The target is the flagellar assembly protein FliH from Paludibaculum.

Target sequence: MSFKAMASRIRPAGAELLLPVVEWPRVGDPVAKPEVLPGRPQEAHSQAAPPQSAPPQSVEKQKAEIQRMVDQQVQARLQSERQESFRQGEAAGRQKAAAETEAVVERMARSIEETAGMKGRLRRQAERDVVALALAMARRVLRRQIVIDEEALLGLVKAAFENVSLREVTEVRVHPQFVARLQGHLSRIGAPEAIRIQGDPGLEIGGVIVETGRGSLDASIDTQMDEIARGLSDALTLREGAA

Starting nanobody, numbered sequentially: QVQLQESGGGLVQAGGSLRLSCAASGNISSIYAMGWYRQAPGKERELVASITNPGRGNYADSVKGRFTISRDNAKNTVYLQMNSLKPEDTAVYYCAAQKRSNSMFYSYDEEAYDYWGQGTQVTVSS

Structure prediction before any mutation:
């Protein structure tokens, strides 16, 4: 599941976040023009001068009536302008709040996706780490076994001979410290005298190479462990690819 | 999958030395053994030297004591140091590699080599 697909599922489609809910009241900019206090009140109520020839009390009533009408018209305009300004501020506030909410939701969606992906990655990494540790421990145990009990090397040689014909074997190479012991063992079991045993200081303890005329077999502990490690790594990779 | 790039060939006088290099690239984890073959004009291609990891080199009798094969596992590169060169060593030298197998058996047979380089000419004049 991609991040884009998850974010789309969390964020509702359409303009539902545009509903007029003011989260940030626009107090108005401190430097805003005094649009509420423009010196324009003169256009409505300052121009209706009454006639001067009416009876004194009748003129006063007429003046009061005109002033009431002017005052009522000014109040209605002020109310209308105030309502429009409030609606505009409320819509802007709701739009800004919706945008901020969407950003938070998207950030949460990314965090959730990352967390969900971490479990799978951590499990796969742990599997690789456990395999690597097990192989490292096995390697140390096998190497130590050969140092402690040199007859373990003879087992490696015997197993290697099961994989090739003894008649084809021309040479067996081992670490120099094992040459004499291997020579004695092969003589005791009646191995062909044509098989030479040669010390190879480039081999580590547990190194066993069997040479023939047509090729060689590497039966060394380290080579066998490397092949097992690669085979296990390939198997883990195939499991991931099959998912 | 695997590509082999040779370098180091050329013309040299008898008794001289050359060092061939073969760098492997691509799916290098699949490579078990690398080596050098050569083919002189009118002759069959023959194994010169081969090396496994971490074994010693194996050499044709005609080059023992004069040629040394070595392998730098960090660079996935095999070298052939050729000393005391003779006119008979004149040939195209090919780098070759074998894939790993279940038996860990390394064959010296030419058909067992899965990957081949383009070859580099070595000419030894007297």
């Amino acid at each position: 599941m991609s991040f884009k697909a998850m974010a789309s599922r969390i964020r509702p489609a359409g303009a539902e976040l545009l509903l007029p809910v003011v989260e940030w009241p626009r107090v108005g900019d401190p430097v805003a023009k005094p649009e509420v206090l423009p010196g324009r009140p003169q256009e409505a109520h300052s121009q209706a001068a009454p006639p001067q020839s009416a009876p004194p009390q009748s003129v006063e009533k007429q003046k009061a009536e005109i002033q009431r009408m002017v005052d009522q018209q000014v109040q209605a305009r002020l109310q209308s302008e105030r309502q429009e300004s409030f609606r505009q501020g409320e819509a802007a506030g709701r739009q800004k709040a919706a945008a901020e909410t969407e950003a938070v939701v998207e950030r949460m969606a990314r965090s959730i996706e990352e967390t969900a992906g971490m479990k799978g990655r951590l499990r796969r990494q742990a599997e690789r780490d456990v395999v690597a540790l097990a192989l490292a421990m096995a390697r140390r145990v096998l190497r130590r076994q050969i140092v402690i009990d040199e007859e373990a090397l003879l087992g490696l040689v015997k197993a290697a001979f099961e994989n090739v014909s003894l008649r084809e074997v021309t040479e067996v190479r081992v670490h120099p410290q094992f040459v004499a012991r291997l020579q004695g063992h092969l003589s005791r079991i009646g191995a062909p005298e044509a098989i030479r045993i040669q010390g190879d200081p480039g081999l580590e303890i547990g190194g066993v190479i069997v040479e023939t005329g047509r090729g060689s077999l590497d039966a060394s502990i380290d080579t066998q462990m490397d092949e097992i490690a690669r085979g296990l790594s390939d198997a883990l990779t195939l499991r991931e690819g099959a998912a | 999958q695997v590509q082999l790039q040779e370098s180091g060939g050329g013309l040299v006088q008898a008794g001289g030395s050359l060092r061939l290099s073969c760098a492997a690239s691509g799916n290098i984890s699949s490579i078990y053994a690398m080596g050098w073959y050569r083919q002189a004009p009118g002759k069959e291609r023959e194994l010169v030297a081969s090396i496994t990891n971490p074994g010693r080199g194996n050499y044709a009798d005609s080059v023992k004591g004069r040629f040394t094969i070595s392998r730098d596992n960090a660079k996935n590169t095999v070298y052939l140091q050729m000393n005391s060169l003779k006119p008979e060593d004149t040939a195209v030298y090919y780098c070759a590699a074998q894939k790993r197998s279940n038996s860990m058996f390394y064959s010296y047979d030419e058909e067992a080599y899965d990957y081949w380089g383009q070859g580099t000419q070595v000419t030894v004049s007297s």

All structures and changes in binding here are predictions, not measurements.

The first mutant puts arginine in place of Phe105 and phenylalanine in place of Tyr106, both in the nanobody's CDR3 loop. Phe105 rests against target Val164 and the stretch from Arg214 to Leu217, while Tyr106 makes a backbone hydrogen bond to target Ser216. So here's the deal with this variant: it is predicted to bind worse. No reliable pose emerges. A charge may suit that partly greasy patch poorly, though either mutation could be responsible.

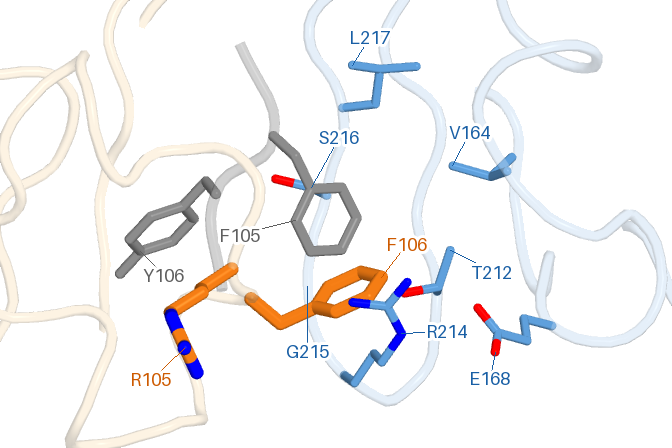
Arg105 and Phe106 overlaid on the earlier pose near target Val164 and Ser216, with old side chains gray, new ones orange and target residues blue. Dashes in these pictures mark polar contacts in a single prediction; the text goes by what most predictions agree on, which may be fewer bonds.

Next come glutamate in place of Gly57 and tryptophan in place of Arg100. Gly57, in CDR2, has no lasting contact; Arg100, in CDR3, forms a salt bridge with target Glu227 but also presses against the like-charged Arg230. The predicted classification is affinity-reducing. The complex cannot be modelled with confidence, so contacts offer no explanation.

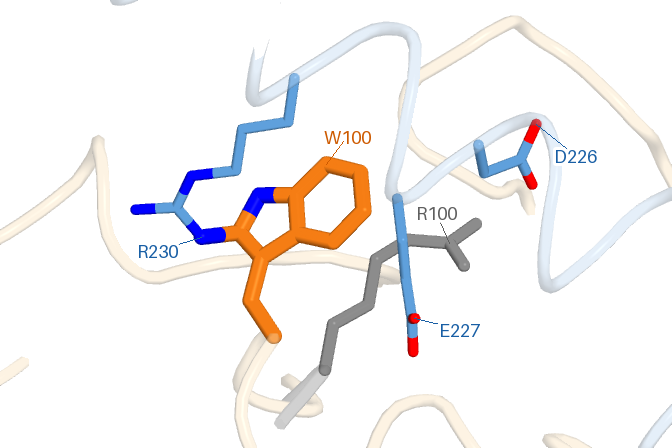
Tryptophan in place of Arg100, near target Asp226, Glu227 and Arg230.

Now take tryptophan in place of Phe105, the ring beside target Val164, and proline in place of Tyr108, which hydrogen-bonds to target Glu211 and, backbone to backbone, to Arg214. A quick pass predicts that the pair hurts binding. The pose is again uncertain. Tryptophan may be too bulky, and proline has neither tyrosine's hydroxyl nor a backbone NH to donate.

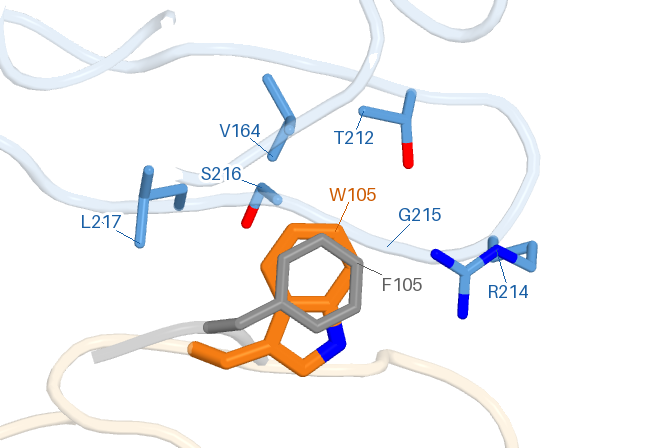
Tryptophan in place of Phe105, near target Val164 and Leu217.

A single mutation follows in CDR2: proline in place of Asn53, which only grazes target Asp218. Here's the deal with this one: it is predicted to bind better, and becomes the current lead. Pro53 makes no steady contact itself, but nanobody Tyr32 gains a hydrogen bond to target Asp218, and nanobody Arg56 a salt bridge to target Glu171. Proline's rigidity may settle the loop and help position its neighbors.

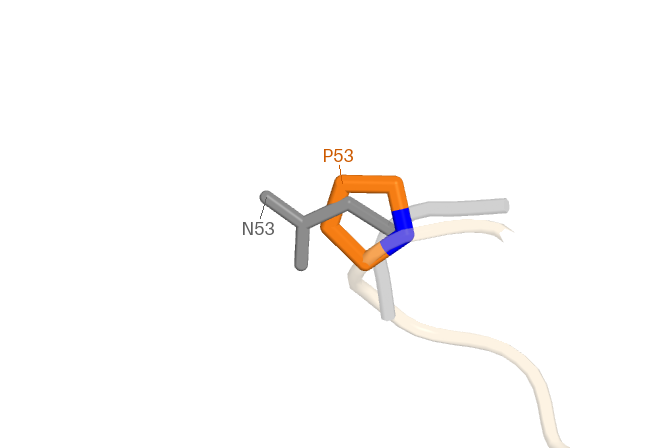
Proline in place of Asn53, with no target residue close enough to draw.

Onto that lead go phenylalanine in place of Arg100, which now lies against target Arg230 without its salt bridge, and glutamine in place of Asn102, which brushes target Glu227. This mutant is classed as affinity-enhancing in the prediction, and both mutations join the current lead. Phe100 settles on target Thr223, Asp226 and Glu227, while Gln102 stays marginal. Nanobody Met104 shifts from target Thr223 and Glu227 to Leu217 and Ala219, and nanobody Pro54 meets target Leu203. Trading charge repulsion for packing on a helix plausibly helps, though neither mutation is tested alone.

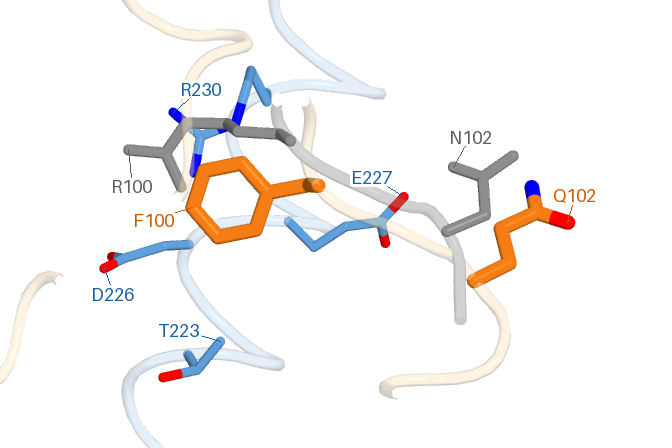
Phe100 and Gln102 with target Thr223, Asp226, Glu227 and Arg230.

The next mutant has tyrosine in place of Pro53, which has no steady partner, and histidine in place of Met104, which lies on target Leu217, Ala219 and Gln224 and shares a backbone hydrogen bond with Asp218. At a glance, the prediction is that binding suffers. Tyr53 reaches target Asp226. His104 keeps the backbone bond but swaps Leu217 and Ala219 for Glu227, and the Pro54 and Phe100 contacts with target Leu203 and Thr223, respectively, disappear. Histidine may be a poor substitute for flexible, nonpolar methionine.

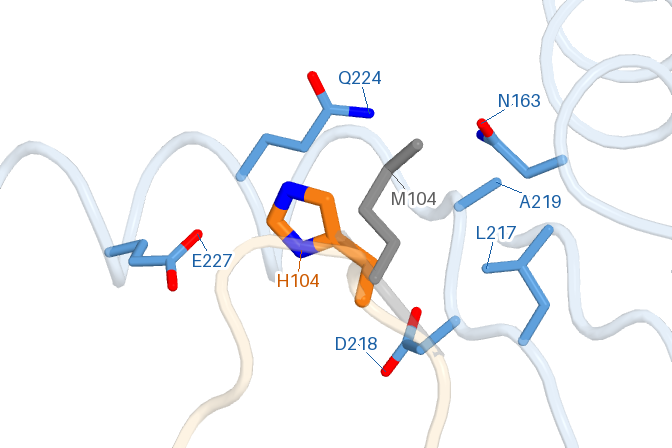
Histidine in place of Met104, among target Leu217, Ala219, Gln224 and Glu227.

Histidine in place of Met104 returns, now with arginine in place of Pro54, the residue touching target Leu203. The story with this variant is that it is predicted to bind far worse. Arg54 forms salt bridges with target Asp222 and Asp226, but nanobody Tyr32 loses its hold on target Asp218 and Thr223, and His104 again misses Leu217 and Ala219. The new bridges apparently cannot cover those losses.

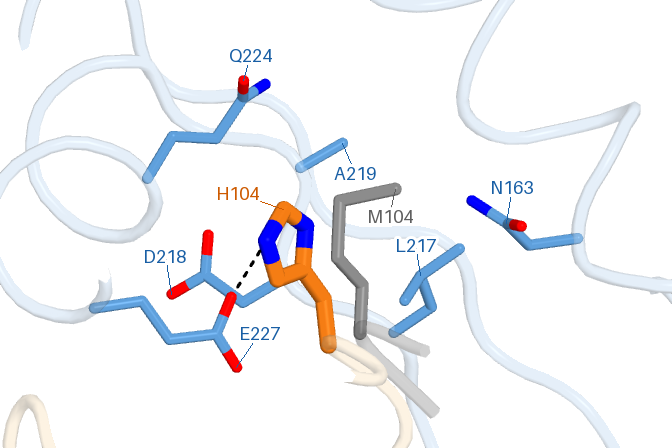
Histidine in place of Met104, near target Leu217, Asp218 and Gln224.

Another mutant carries leucine in place of Phe100, which covers target Thr223, Asp226 and Glu227, and serine in place of Phe105, by target Val164 and Leu217. Its predicted class is strongly affinity-reducing. No dependable pose is found. Removing both rings probably gives up too much buried surface, particularly with a residue as small as serine.

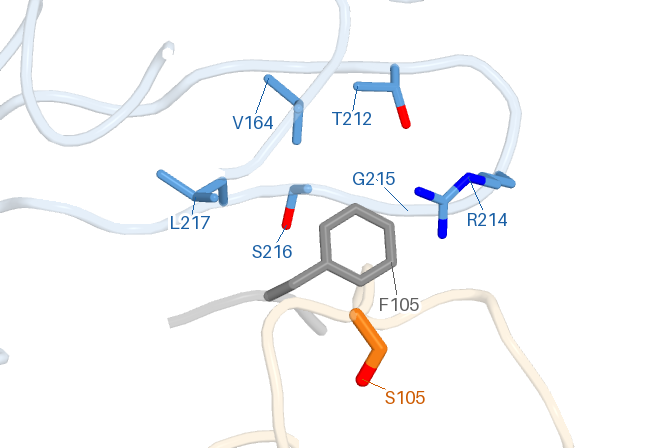
Serine in place of Phe105, overlaid on the earlier pose near target Val164 and Leu217.

Arginine in place of Pro54 now appears alone, changing the residue beside target Leu203. A quick pass predicts that it hurts binding badly. Arg54 again bridges target Asp222 and Asp226, and nanobody Ser107 gains a hydrogen bond to the backbone of target Arg214, yet Tyr32 again lets go of Asp218 and Thr223. In this loop context, arginine seems to reach the acids at Tyr32's expense.

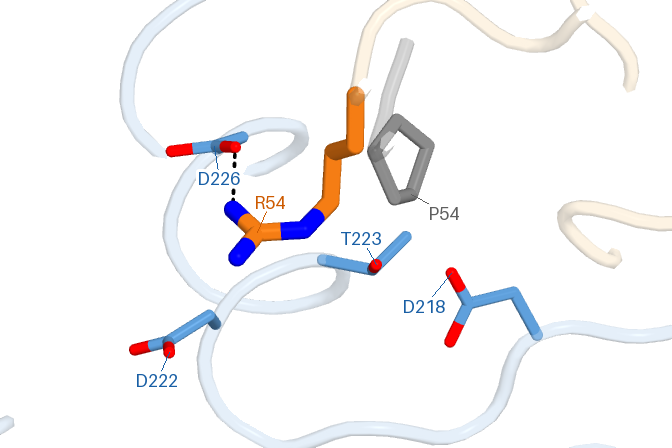
Arginine in place of Pro54 near target Asp218, Asp222, Thr223 and Asp226, with the old binder overlaid on the new pose.

Next is tyrosine in place of Arg56, which bridges target Glu171 and Glu211 but sits against the positive Arg173. Here's where this variant lands: it is predicted to bind about the same, so the current lead stands. Tyr56 lies on target Leu203 and Ile209, while nanobody Pro54 leaves Leu203. New packing and relief from repulsion may roughly offset the lost salt bridges.

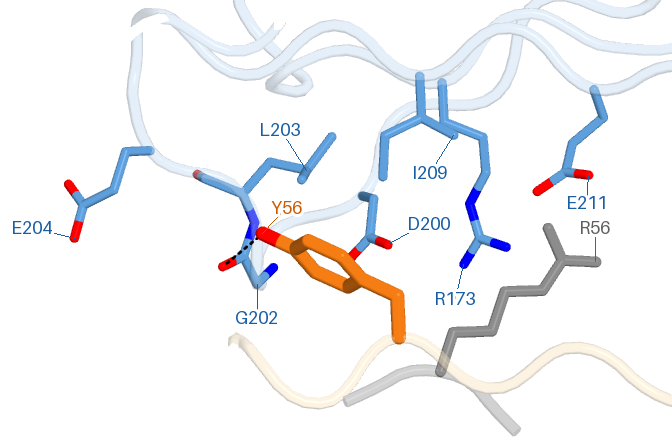
Tyrosine in place of Arg56, near target Arg173, Leu203, Ile209 and Glu211.

Then comes glycine in place of both Ser103, which skims target Asn163 and Leu217, and Tyr106, which bonds to the backbone of target Ser216 and leans on Asp218. The mutant is classified as sharply affinity-reducing in the prediction. Its placement is uncertain. Two glycines may leave CDR3 too floppy to pair with the target strand, besides removing the tyrosine ring.

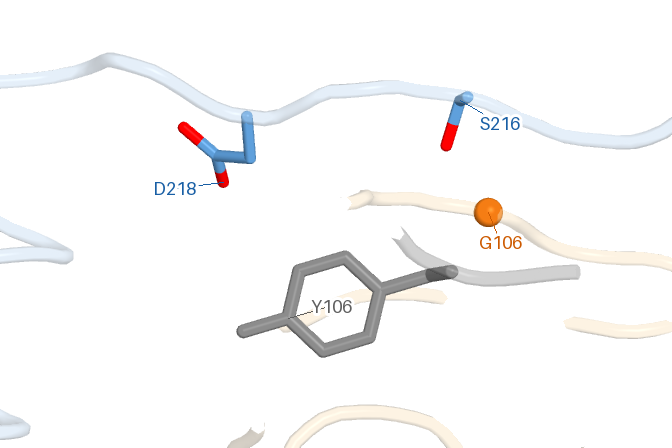
Glycine in place of Tyr106, overlaid on the earlier pose beside target Ser216 and Asp218.

Histidine in place of Met104, the residue on target Leu217 and Ala219, is now paired with aspartate in place of Ser107, which lightly touches target Arg214 and Gly215. On a quick look, the pair is expected to weaken binding. Asp107 bridges to Arg214 and His104 hydrogen-bonds to target Glu227, but the Leu217 and Ala219 contacts go. That loss recurs in every His104 mutant, suggesting the nonpolar packing matters, although histidine is never tested alone.

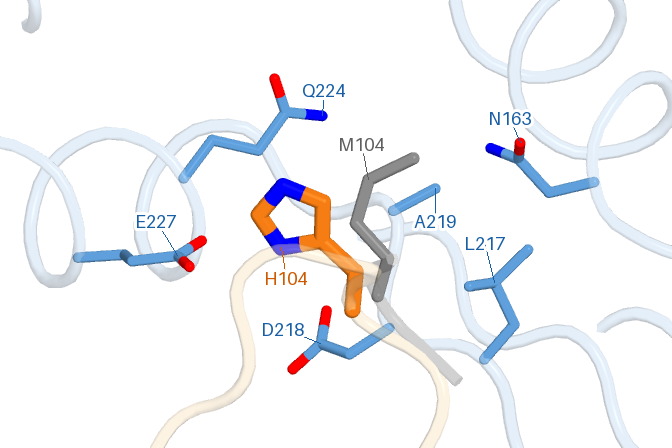
Histidine in place of Met104, beside target Leu217, Ala219 and Glu227.

The following mutant restores asparagine in place of Gln102, at the fringe of target Glu227, and puts proline in place of Tyr108, the partner of target Glu211 and Arg214. So here's the deal: it is predicted to bind much worse. As with the earlier Pro108 mutant, no convincing pose appears. Proline is the likelier cause, since it would disrupt hydrogen bonding along the target strand.

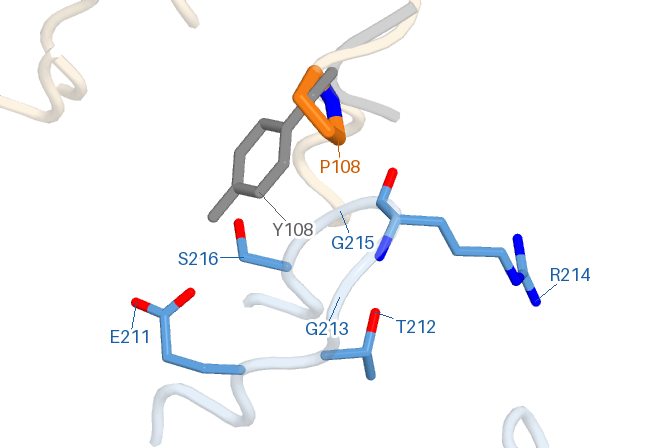
Proline in place of Tyr108, overlaid on the earlier pose near target Glu211 and Arg214.

Now tyrosine in place of Pro53, which has no steady contact, joins arginine in place of Pro54, which touches target Leu203. The predicted classification is affinity-enhancing, making this the current lead. Tyr53 packs against and hydrogen-bonds to target Asp226, while Arg54 bridges target Glu204, Asp222 and Asp226. Nanobody Arg56 gains target Ile209 and a salt bridge to Asp218, and this time Tyr32 keeps its contacts. Since Arg54 fares so poorly beside Pro53, tyrosine may let the loop reach the acids without displacing Tyr32.

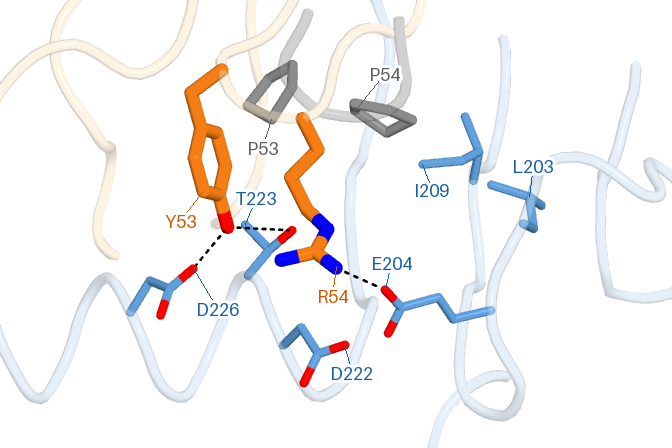
Tyr53 and Arg54 with target Glu204, Asp222 and Asp226.

That mutant is the best overall, carrying Tyr53, Arg54, Phe100 and Gln102. It is predicted to bind far better than the starting nanobody, with moderate confidence in the modelled interface.

Final sequence: QVQLQESGGGLVQAGGSLRLSCAASGNISSIYAMGWYRQAPGKERELVASITYRGRGNYADSVKGRFTISRDNAKNTVYLQMNSLKPEDTAVYYCAAQKFSQSMFYSYDEEAYDYWGQGTQVTVSS

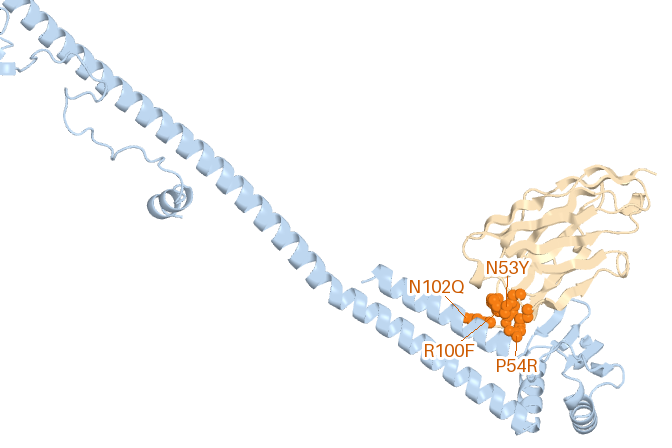
The final complex, with the target pale blue, the nanobody pale orange and the mutated side chains as orange spheres.

Against FliH, the predictions favor a CDR3 whose positions 104, 106 and 108 pair by backbone hydrogen bonds with target Asp218, Ser216 and Arg214. They favor methionine at 104 against target Leu217 and Ala219, phenylalanine at 105 by Val164, tyrosines at 106 and 108, and phenylalanine at 100 on the helix bearing Arg230. The target's acidic patch suits Tyr53 and Arg54 together, provided nanobody Tyr32 stays on target Asp218, while position 56 accepts arginine or tyrosine beside Pro53 and Pro54. Avoid Arg54 next to Pro53. Though only tested in pairs, replacing Phe105 or introducing His104, Gly106 or Pro108 also looks unfavorable, and a new salt bridge is no guarantee of a predicted gain when existing contacts are lost.